# A helical minibinder against a peptidylprolyl isomerase

The target, a chordate peptidylprolyl isomerase: MKPHVLVPLAALMSVCLAGEQKVQIGIKKRAETCPIKSKKGDTLHMHYTGKLEDGTEFDSSIPRGDPFVFTLGSGQVIRGWDQGLLGMCEKEKRKLVIPPELGYGERGAGNKIPGGATLIFEVELIKIVRKEEL

The starting design, a 70-residue minibinder: PSDEEAIEAAEELIEYIEDLIKNRKLSDSQRRQLKHLYNQAVSRYVLWPKSKLYDAVMRLREKVEEVLAQ

Folding the sequences together gives this model.
């Protein structure tokens, strides 16, 4: 039961060093300004496109024109999202490479995500809604 | 509920909202709200952990019924 998962070459050391799976995060577009960065507990409005490693798109919020809304760091989304979307600025775009352990594991999800799938998301943070402390 | 029950509930909700939008007489406000709830249901089906999906689907279903009662 050893996690000898073949990930992108850049990620092989991560599997060996910690035994902990992590999302690979690429910045696709930096925000022009960043007055606040996303943190645990924020409600995020997020556009995304999700693909399998072979390029097959399994979903996108873009054609629906309605960003997905969820609370970050609360377990409302797959773990790769809760991990990969911390510290993100509004208007920032990221590429997330999510190993199956941080996605849907060996069981997959429905008809579109097979078991053992690595997930590739391109995401855009549209809006952060944060509760006031005062 | 099991993972399969949660997936089925999500798929049923998505189909239900599609039917409402296509076949029911709705105000403009109700139509906009139902389209939003449809989009959230699809995204939850894709992005929610299966262990939490059933409750998330049930909460969306409650919101659908609230919109219909307007």
């Amino acid at each position: 039961m050893k996690p000898h998962v073949l990930v992108p070459l850049a990620a092989l050391m991560s599997v060996c060093l910690a035994g902990e799976q992590k999302v690979q995060i690429g910045i696709k577009k930096r925000a022009e300004t960043c007055p606040i960065k996303s943190k645990k507990g924020d409600t995020l409005h997020m556009h995304y496109t999700g693909k399998l490693e072979d390029g097959t798109e399994f979903d996108s919020s873009i054609p629906r024109g309605d960003p997905f809304v969820f609370t970050l760091g609360s377990g409302q989304v797959i773990r790769g999202w809760d991990q990969g979307l911390l510290g993100m600025c509004e208007k920032e775009k990221r590429k997330l490479v999510i190993p199956p352990e941080l996605g849907y594991g060996e069981r997959g999800a429905g008809n579109k995500i097979p078991g053992g799938a690595t997930l590739i998301f391109e995401v855009e943070l549209i809006k952060i809604v944060r509760k006031e402390e005062l | 509920p099991s993972d399969e029950e949660a997936i089925e509930a999500a798929e049923e909700l998505i189909e239900y909202i599609e039917d409402l939008i296509k076949n029911r007489k709705l105000s403009d406000s109700q139509r906009r709200q139902l389209k939003h709830l449809y989009n959230q249901a699809v995204s939850r089906y894709v992005l929610w952990p299966k262990s939490k999906l059933y409750d998330a689907v049930m909460r969306l279903r409650e919101k659908v019924e609230e919109v219909l009662a307007q």

The site centred on an aromatic pocket lined by the target's Tyr48, Phe68, Trp81 and Phe121. Around it lay the charged Arg64 and Asp66, a loop from Ser74 to Ile78, and a stretch from Tyr104 to Ile113. The binder laid its second helix across the site with Leu47 in the pocket, while its first and third helices reached the surrounding loops.

All structures and binding outcomes here were predicted from modelled complexes, not measured. Each variant was built on and compared with the working design, the best one up to that point.

## The rim of the site

The first variant was I7Y+N39R. Binder Ile7 had only grazed target Gly110, while Asn39 had rested against target Arg64 and Asp66, hydrogen-bonding to the latter. Predicted binding was greatly reduced, and no reliable pose emerged. An arginine beside target Arg64 may have been repelled, though either swap could have been responsible.

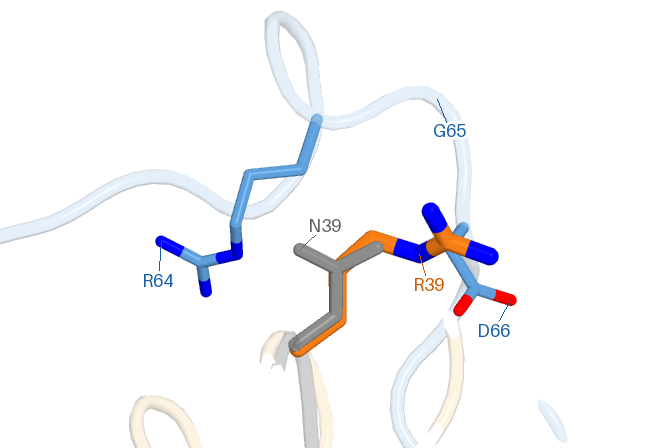
N39R overlaid on the earlier pose near target Arg64 and Asp66, with the old side chain gray, the new one orange and target residues blue. In every panel, a dashed line is a polar contact in that particular model; the text goes by what most predictions agree on, which may be fewer bonds.

In Y45L+K50L, binder Tyr45 had brushed target Gly110 and Asn111, and Lys50 had hydrogen-bonded to the backbone of target Gly108. The modelled interaction got much stronger, and this became the working design. Leu50 settled against target Tyr104, Leu45 made only glancing contacts, and binder Glu4 gained a salt bridge to target Arg107. Nonpolar packing on the tyrosine ring plausibly outweighed the lost hydrogen bond, but neither swap was tested alone.

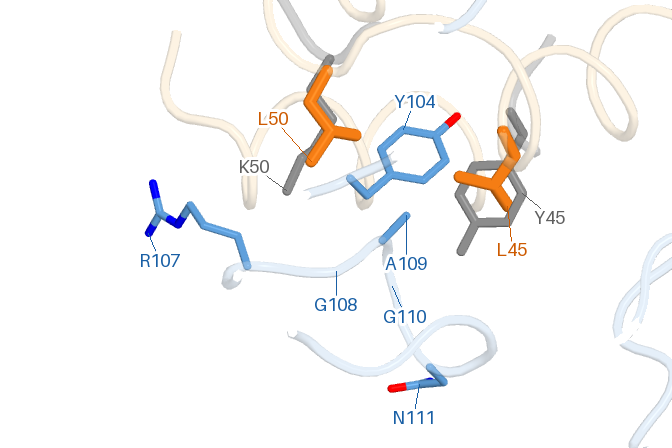
Y45L+K50L beside target Tyr104 and the loop from Arg107 to Asn111.

## The aromatic pocket and Phe68

Q40E+L47F changed binder Gln40, which lay against target Phe68, and Leu47, which touched all four pocket aromatics and hydrogen-bonded through its backbone to target Ile78 and Tyr104. The pair was computed to be strongly unfavorable, leaving the binder's placement uncertain. The ring may have been too bulky for the pocket, or the new charge unwelcome beside Phe68.

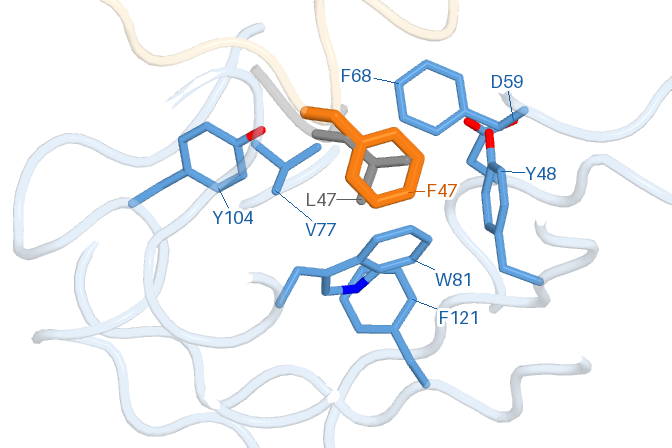
L47F among target Tyr48, Phe68, Trp81 and Phe121.

Next came D3Y+R44L. Binder Asp3 had formed a salt bridge with target Arg107, and Arg44 had leaned on target Phe68. This variant was predicted to bind far more tightly, and both swaps were kept. Tyr3 and binder Leu50 now both lay against Arg107, while Leu44 retained the Phe68 contact. Leucine may suit that aromatic surface by covering it without a charge, although the gain belonged to the pair.

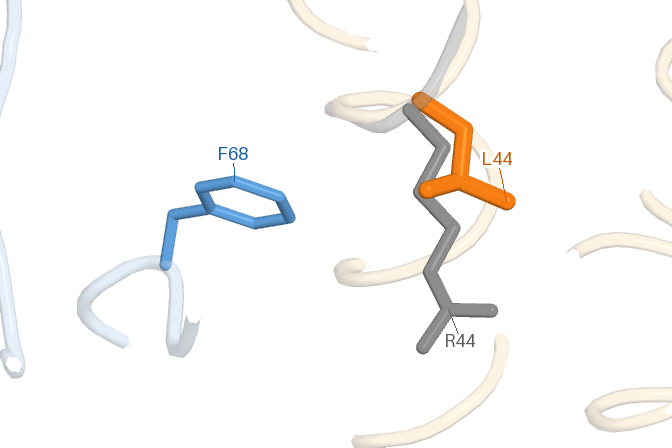
R44L beside target Phe68.

Q40L+L47Y again replaced the binder's pocket leucine together with Gln40, which now touched target Phe68 and hydrogen-bonded to the backbone of target Val69. It underperformed badly in silico and gave no dependable complex. A leucine side chain cannot make that hydrogen bond, and tyrosine probably crowded the pocket.

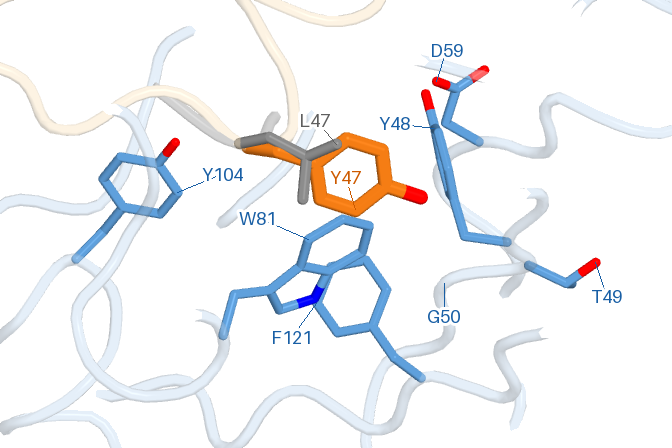
L47Y overlaid on the earlier pose, among target Tyr48, Trp81, Tyr104 and Phe121.

L44A+L47T shortened two binder leucines, one on target Phe68 and one in the pocket. Predicted binding was reduced. Ala44 scarcely reached Phe68, and Thr47 kept the backbone hydrogen bonds but lost target Tyr48 and Phe121. Those bonds apparently could not make up for thinner nonpolar packing.

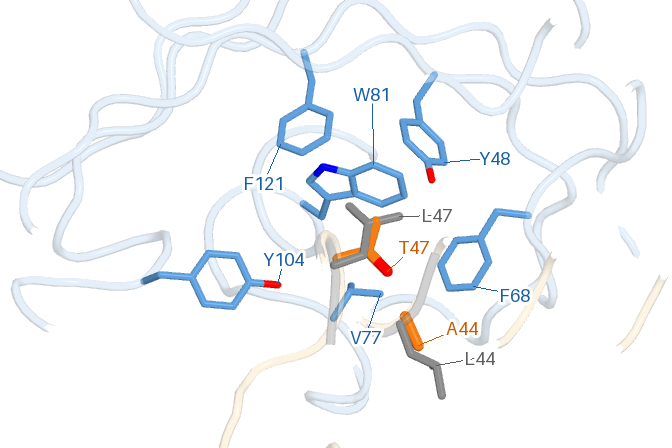
L44A+L47T with target Tyr48, Phe68, Trp81 and Phe121.

## The polar edge and flanking loops

In Y3W+S43E, binder Tyr3 had rested on target Arg107, while Ser43 had sat against target Tyr48 and Phe68, hydrogen-bonding to Tyr48 and Arg64. The modelled interaction got much weaker, with no trustworthy pose. Glutamate might seem a natural partner for Arg64, but the serine's niche was perhaps too tight for it.

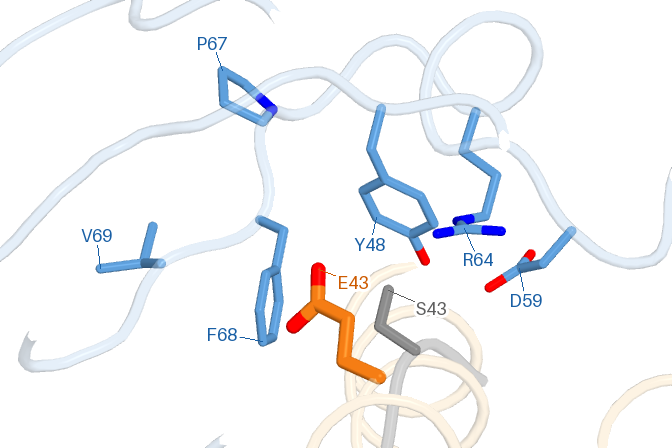
S43E near target Tyr48, Asp59, Arg64 and Phe68.

Q40G+K52E altered two binder residues that hydrogen-bonded to the target backbone, Gln40 at Val69 and Lys52 at Gly75. The variant was predicted to bind far more weakly and could not be placed reliably. Both bonds were probably forfeited, and glycine may also have loosened the helix.

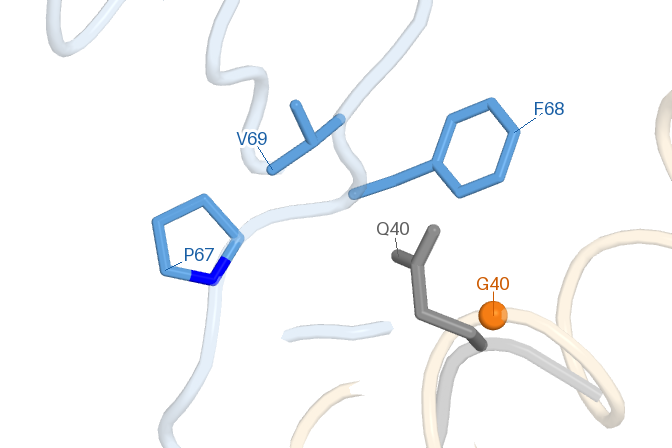
Q40G beside target Pro67, Phe68 and Val69.

With K35R+L45Q, the old contacts were light: binder Lys35 had grazed target Asp66, and Leu45 had skimmed target Tyr104 and Ala109. Predicted binding was improved, and both swaps joined the working design. Gln45 hydrogen-bonded to target Lys112, which binder Val46 now touched too, while Arg35 still hardly reached Asp66. The contacts suggest that a polar partner suited Lys112, though the swaps were not separated.

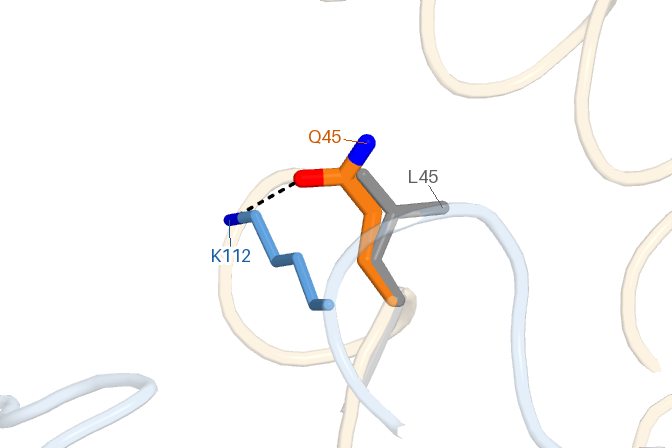
L45Q beside target Lys112.

Y3E+S43N replaced binder Tyr3, on target Arg107, and Ser43, bonded to target Tyr48 and Arg64. It was computed to be highly unfavorable, and no convincing pose was found. As with glutamate, a larger side chain at position 43 may not have fitted, although position 3 changed both times.

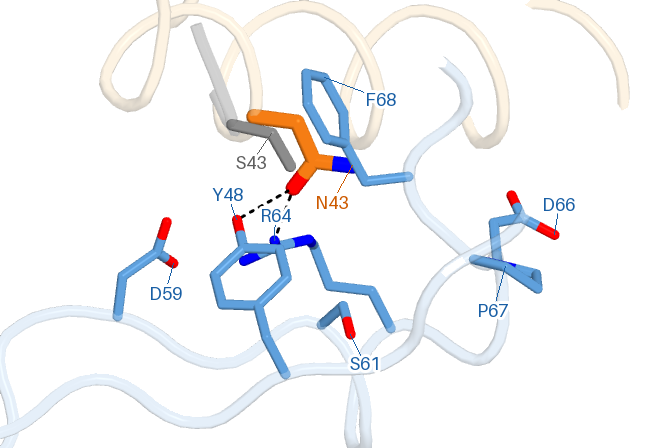
S43N among target Tyr48, Asp59, Arg64 and Phe68.

N39R+L50V changed binder Asn39, against target Arg64 and Asp66, and Leu50, against target Tyr104 and Arg107. Predicted binding fell sharply, and the binding mode was unresolved. The result echoed the earlier arginine at position 39, but the shorter valine could also have cost packing.

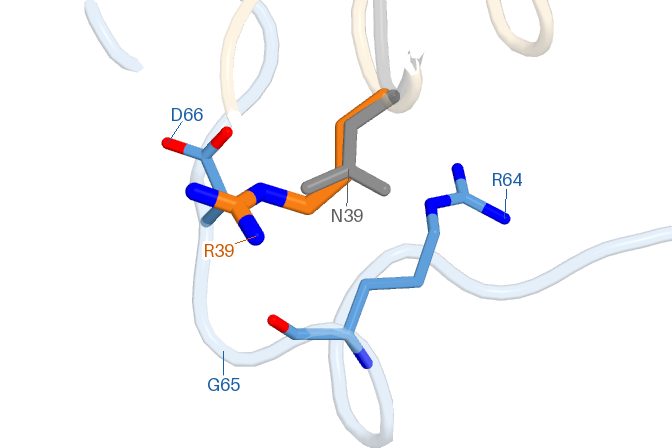
N39R overlaid on the earlier pose beside target Arg64, Gly65 and Asp66.

In V46A+L50M, binder Val46 had nestled among target Phe58, Asp59, Lys112 and Ile113, and Leu50 had covered target Tyr104 and Arg107. The variant underperformed in silico. Ala46 lost Lys112 and Ile113, and Met50 traded Arg107 for target Ala109. Binder Gln45 also lost its hydrogen bond, and Ile7 its packing on target Gly110, suggesting a looser hold on that whole loop.

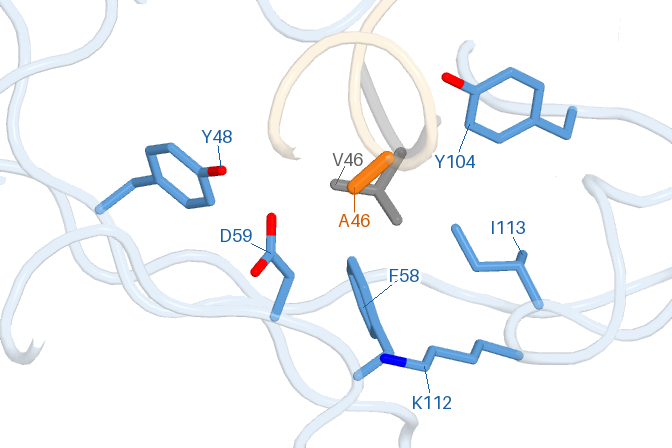
V46A with target Phe58, Asp59, Lys112 and Ile113.

Y3D+V42I involved two target arginines, with binder Tyr3 lying on Arg107 and Val42 on Arg64. Predicted binding was essentially unchanged, so the working design stayed. Asp3 touched Arg107 and restored the salt bridge, while Ile42 kept the Arg64 contact. Both positions seemed to allow some latitude, unless opposing effects cancelled.

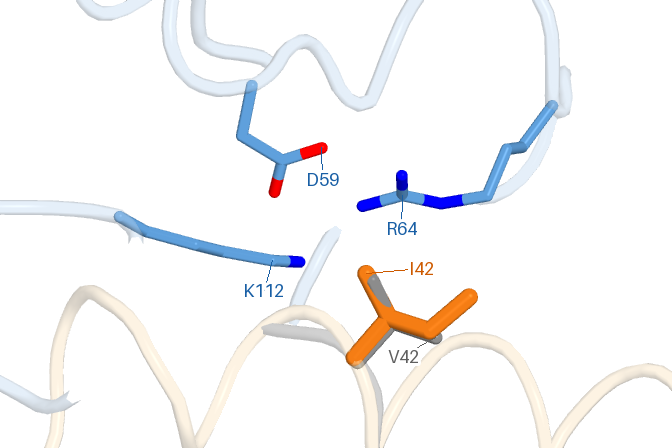
V42I near target Asp59, Arg64 and Lys112.

Q40W+Q45E replaced two binder glutamines. Gln40 had touched target Phe68 and Val69 and bonded to the Val69 backbone, and Gln45 had bonded to target Lys112. The modelled interaction got far weaker, even though Glu45 formed a salt bridge with Lys112. Trp40 kept the packing without the hydrogen bond, and binder Ser43, Val46 and Lys52 each lost some packing. The bulky ring may have nudged the helix from its seat.

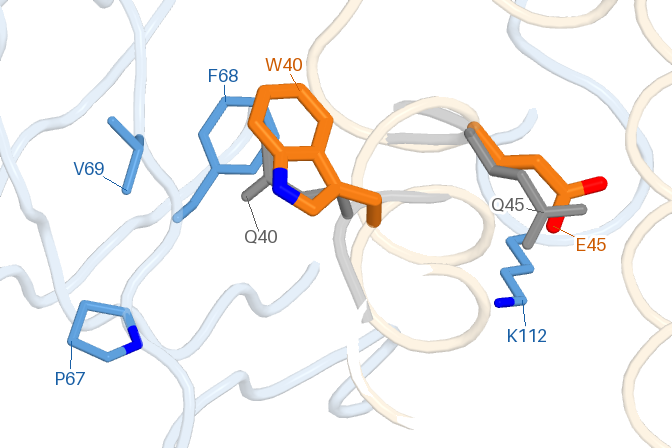
Q40W+Q45E with target Phe68, Val69 and Lys112.

## The pocket and its neighbours

L44F+W48L changed two binder residues lying on target Phe68, of which Trp48 also touched target Gln76. The variant performed about equally in silico and was not kept. Phe44 stayed on Phe68, whereas Leu48 retained only a backbone hydrogen bond to target Tyr104. Binder Gln40 lost its Phe68 contact and its bond to target Val69, and Lys52 its packing on target Gly75. These losses do not explain the even result, but they suggest that the Val69 bond was not indispensable.

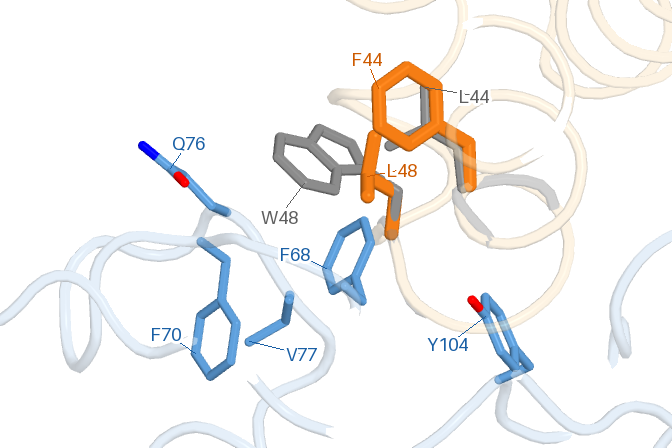
L44F+W48L near target Phe68, Gln76 and Tyr104.

L44Y+L47H put polar rings in place of the binder leucines on target Phe68 and in the pocket. It was predicted to bind much more weakly, without a well-defined pose. Burying histidine's nitrogens among the aromatics was a likely cost.

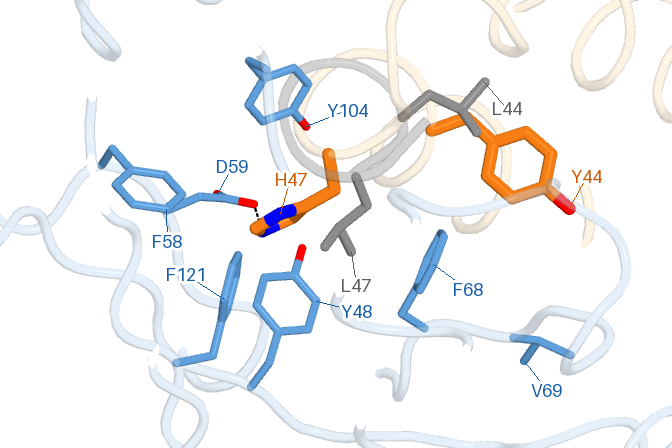
L44Y+L47H among target Tyr48, Phe68, Tyr104 and Phe121.

In E4R+H36V, binder Glu4 had formed a salt bridge with target Arg107, and His36 had touched and hydrogen-bonded to target Asp66. The pair was computed to be unfavorable. Arg4 found no steady partner, and Val36 only brushed Asp66. Binder Asn39 gained a bond to the backbone of target Arg64, and Val46 reached target Tyr48, but this was apparently too little compensation.

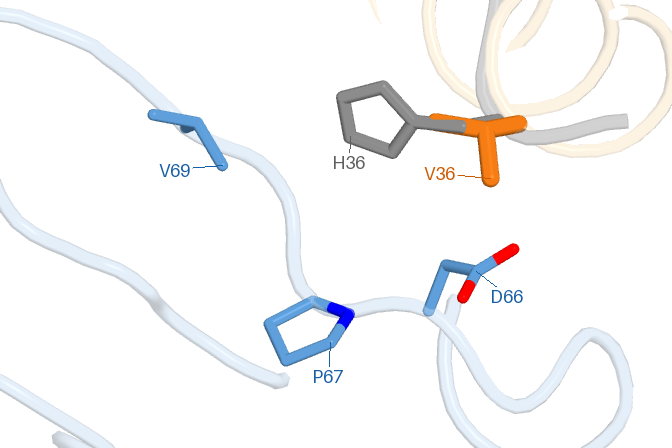
H36V near target Asp66, Pro67 and Val69.

N39S+L47R exchanged binder Asn39, bonded to target Asp66, and the pocket leucine. Predicted binding was drastically reduced, and the modelled arrangement was unreliable. A charge in the nonpolar pocket would probably be expensive, and serine may have fallen short of Asp66.

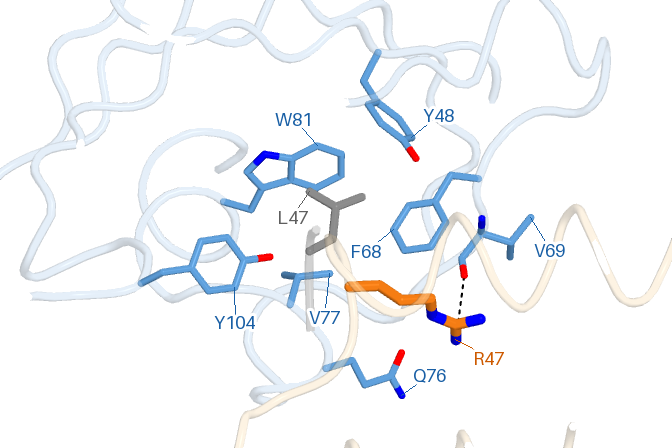
L47R with target Tyr48, Phe68, Trp81 and Tyr104.

I7A+L47M changed binder Ile7, resting on target Gly110, and Leu47, among the pocket aromatics. It underperformed by a wide margin in silico, with no credible pose. Methionine is also nonpolar, so leucine's branched shape may have mattered, but trimming Ile7 could equally have hurt.

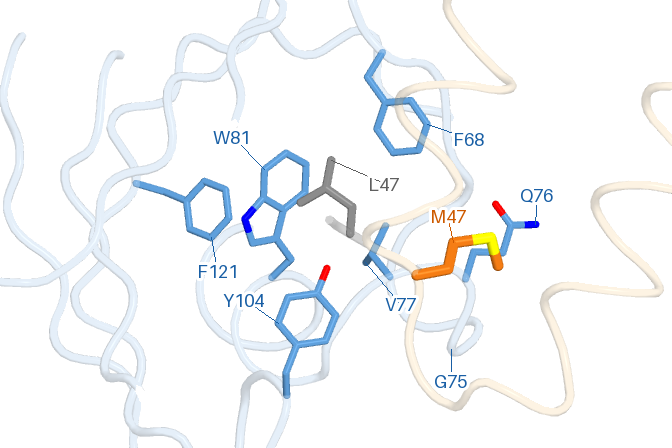
L47M among target Phe68, Val77, Trp81 and Phe121.

## The whole interface

The best design was the one reached with K35R+L45Q. It carried D3Y+K35R+R44L+Y45Q+K50L relative to the start and was predicted to bind far more tightly, with a confidently modelled interface.

Its sequence: PSYEEAIEAAEELIEYIEDLIKNRKLSDSQRRQLRHLYNQAVSLQVLWPLSKLYDAVMRLREKVEEVLAQ

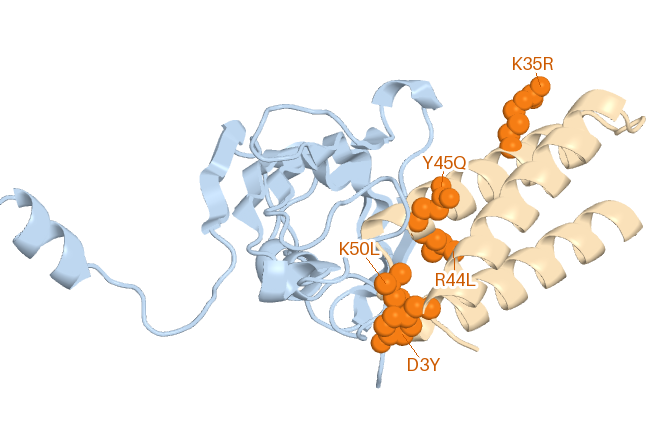
The final complex, with the target pale blue, the binder pale orange and side chains that differ from the start as orange spheres.

The predictions favored a nonpolar centre on the binder: Leu47 in the aromatic pocket, Val46 reaching target Phe58 and Ile113, a hydrophobic residue at 44 on target Phe68, and Leu50 on target Tyr104. Around it they favored polar binder residues, with His36 and Asn39 at target Asp66, Gln40 along target Val69, a small Ser43 between target Tyr48 and Arg64, and Gln45 at target Lys112. Target Arg107 was well served by binder Glu4 with either tyrosine or aspartate at position 3, and positions 42 and 48 showed some tolerance.

Because the swaps came in pairs, these single-position preferences remain inferences. The predictions disfavored every variant that replaced binder Leu47 or Gln40, enlarged Ser43, put arginine at 39 or shrank Val46, as well as the one that removed the polar contacts of Glu4 and His36.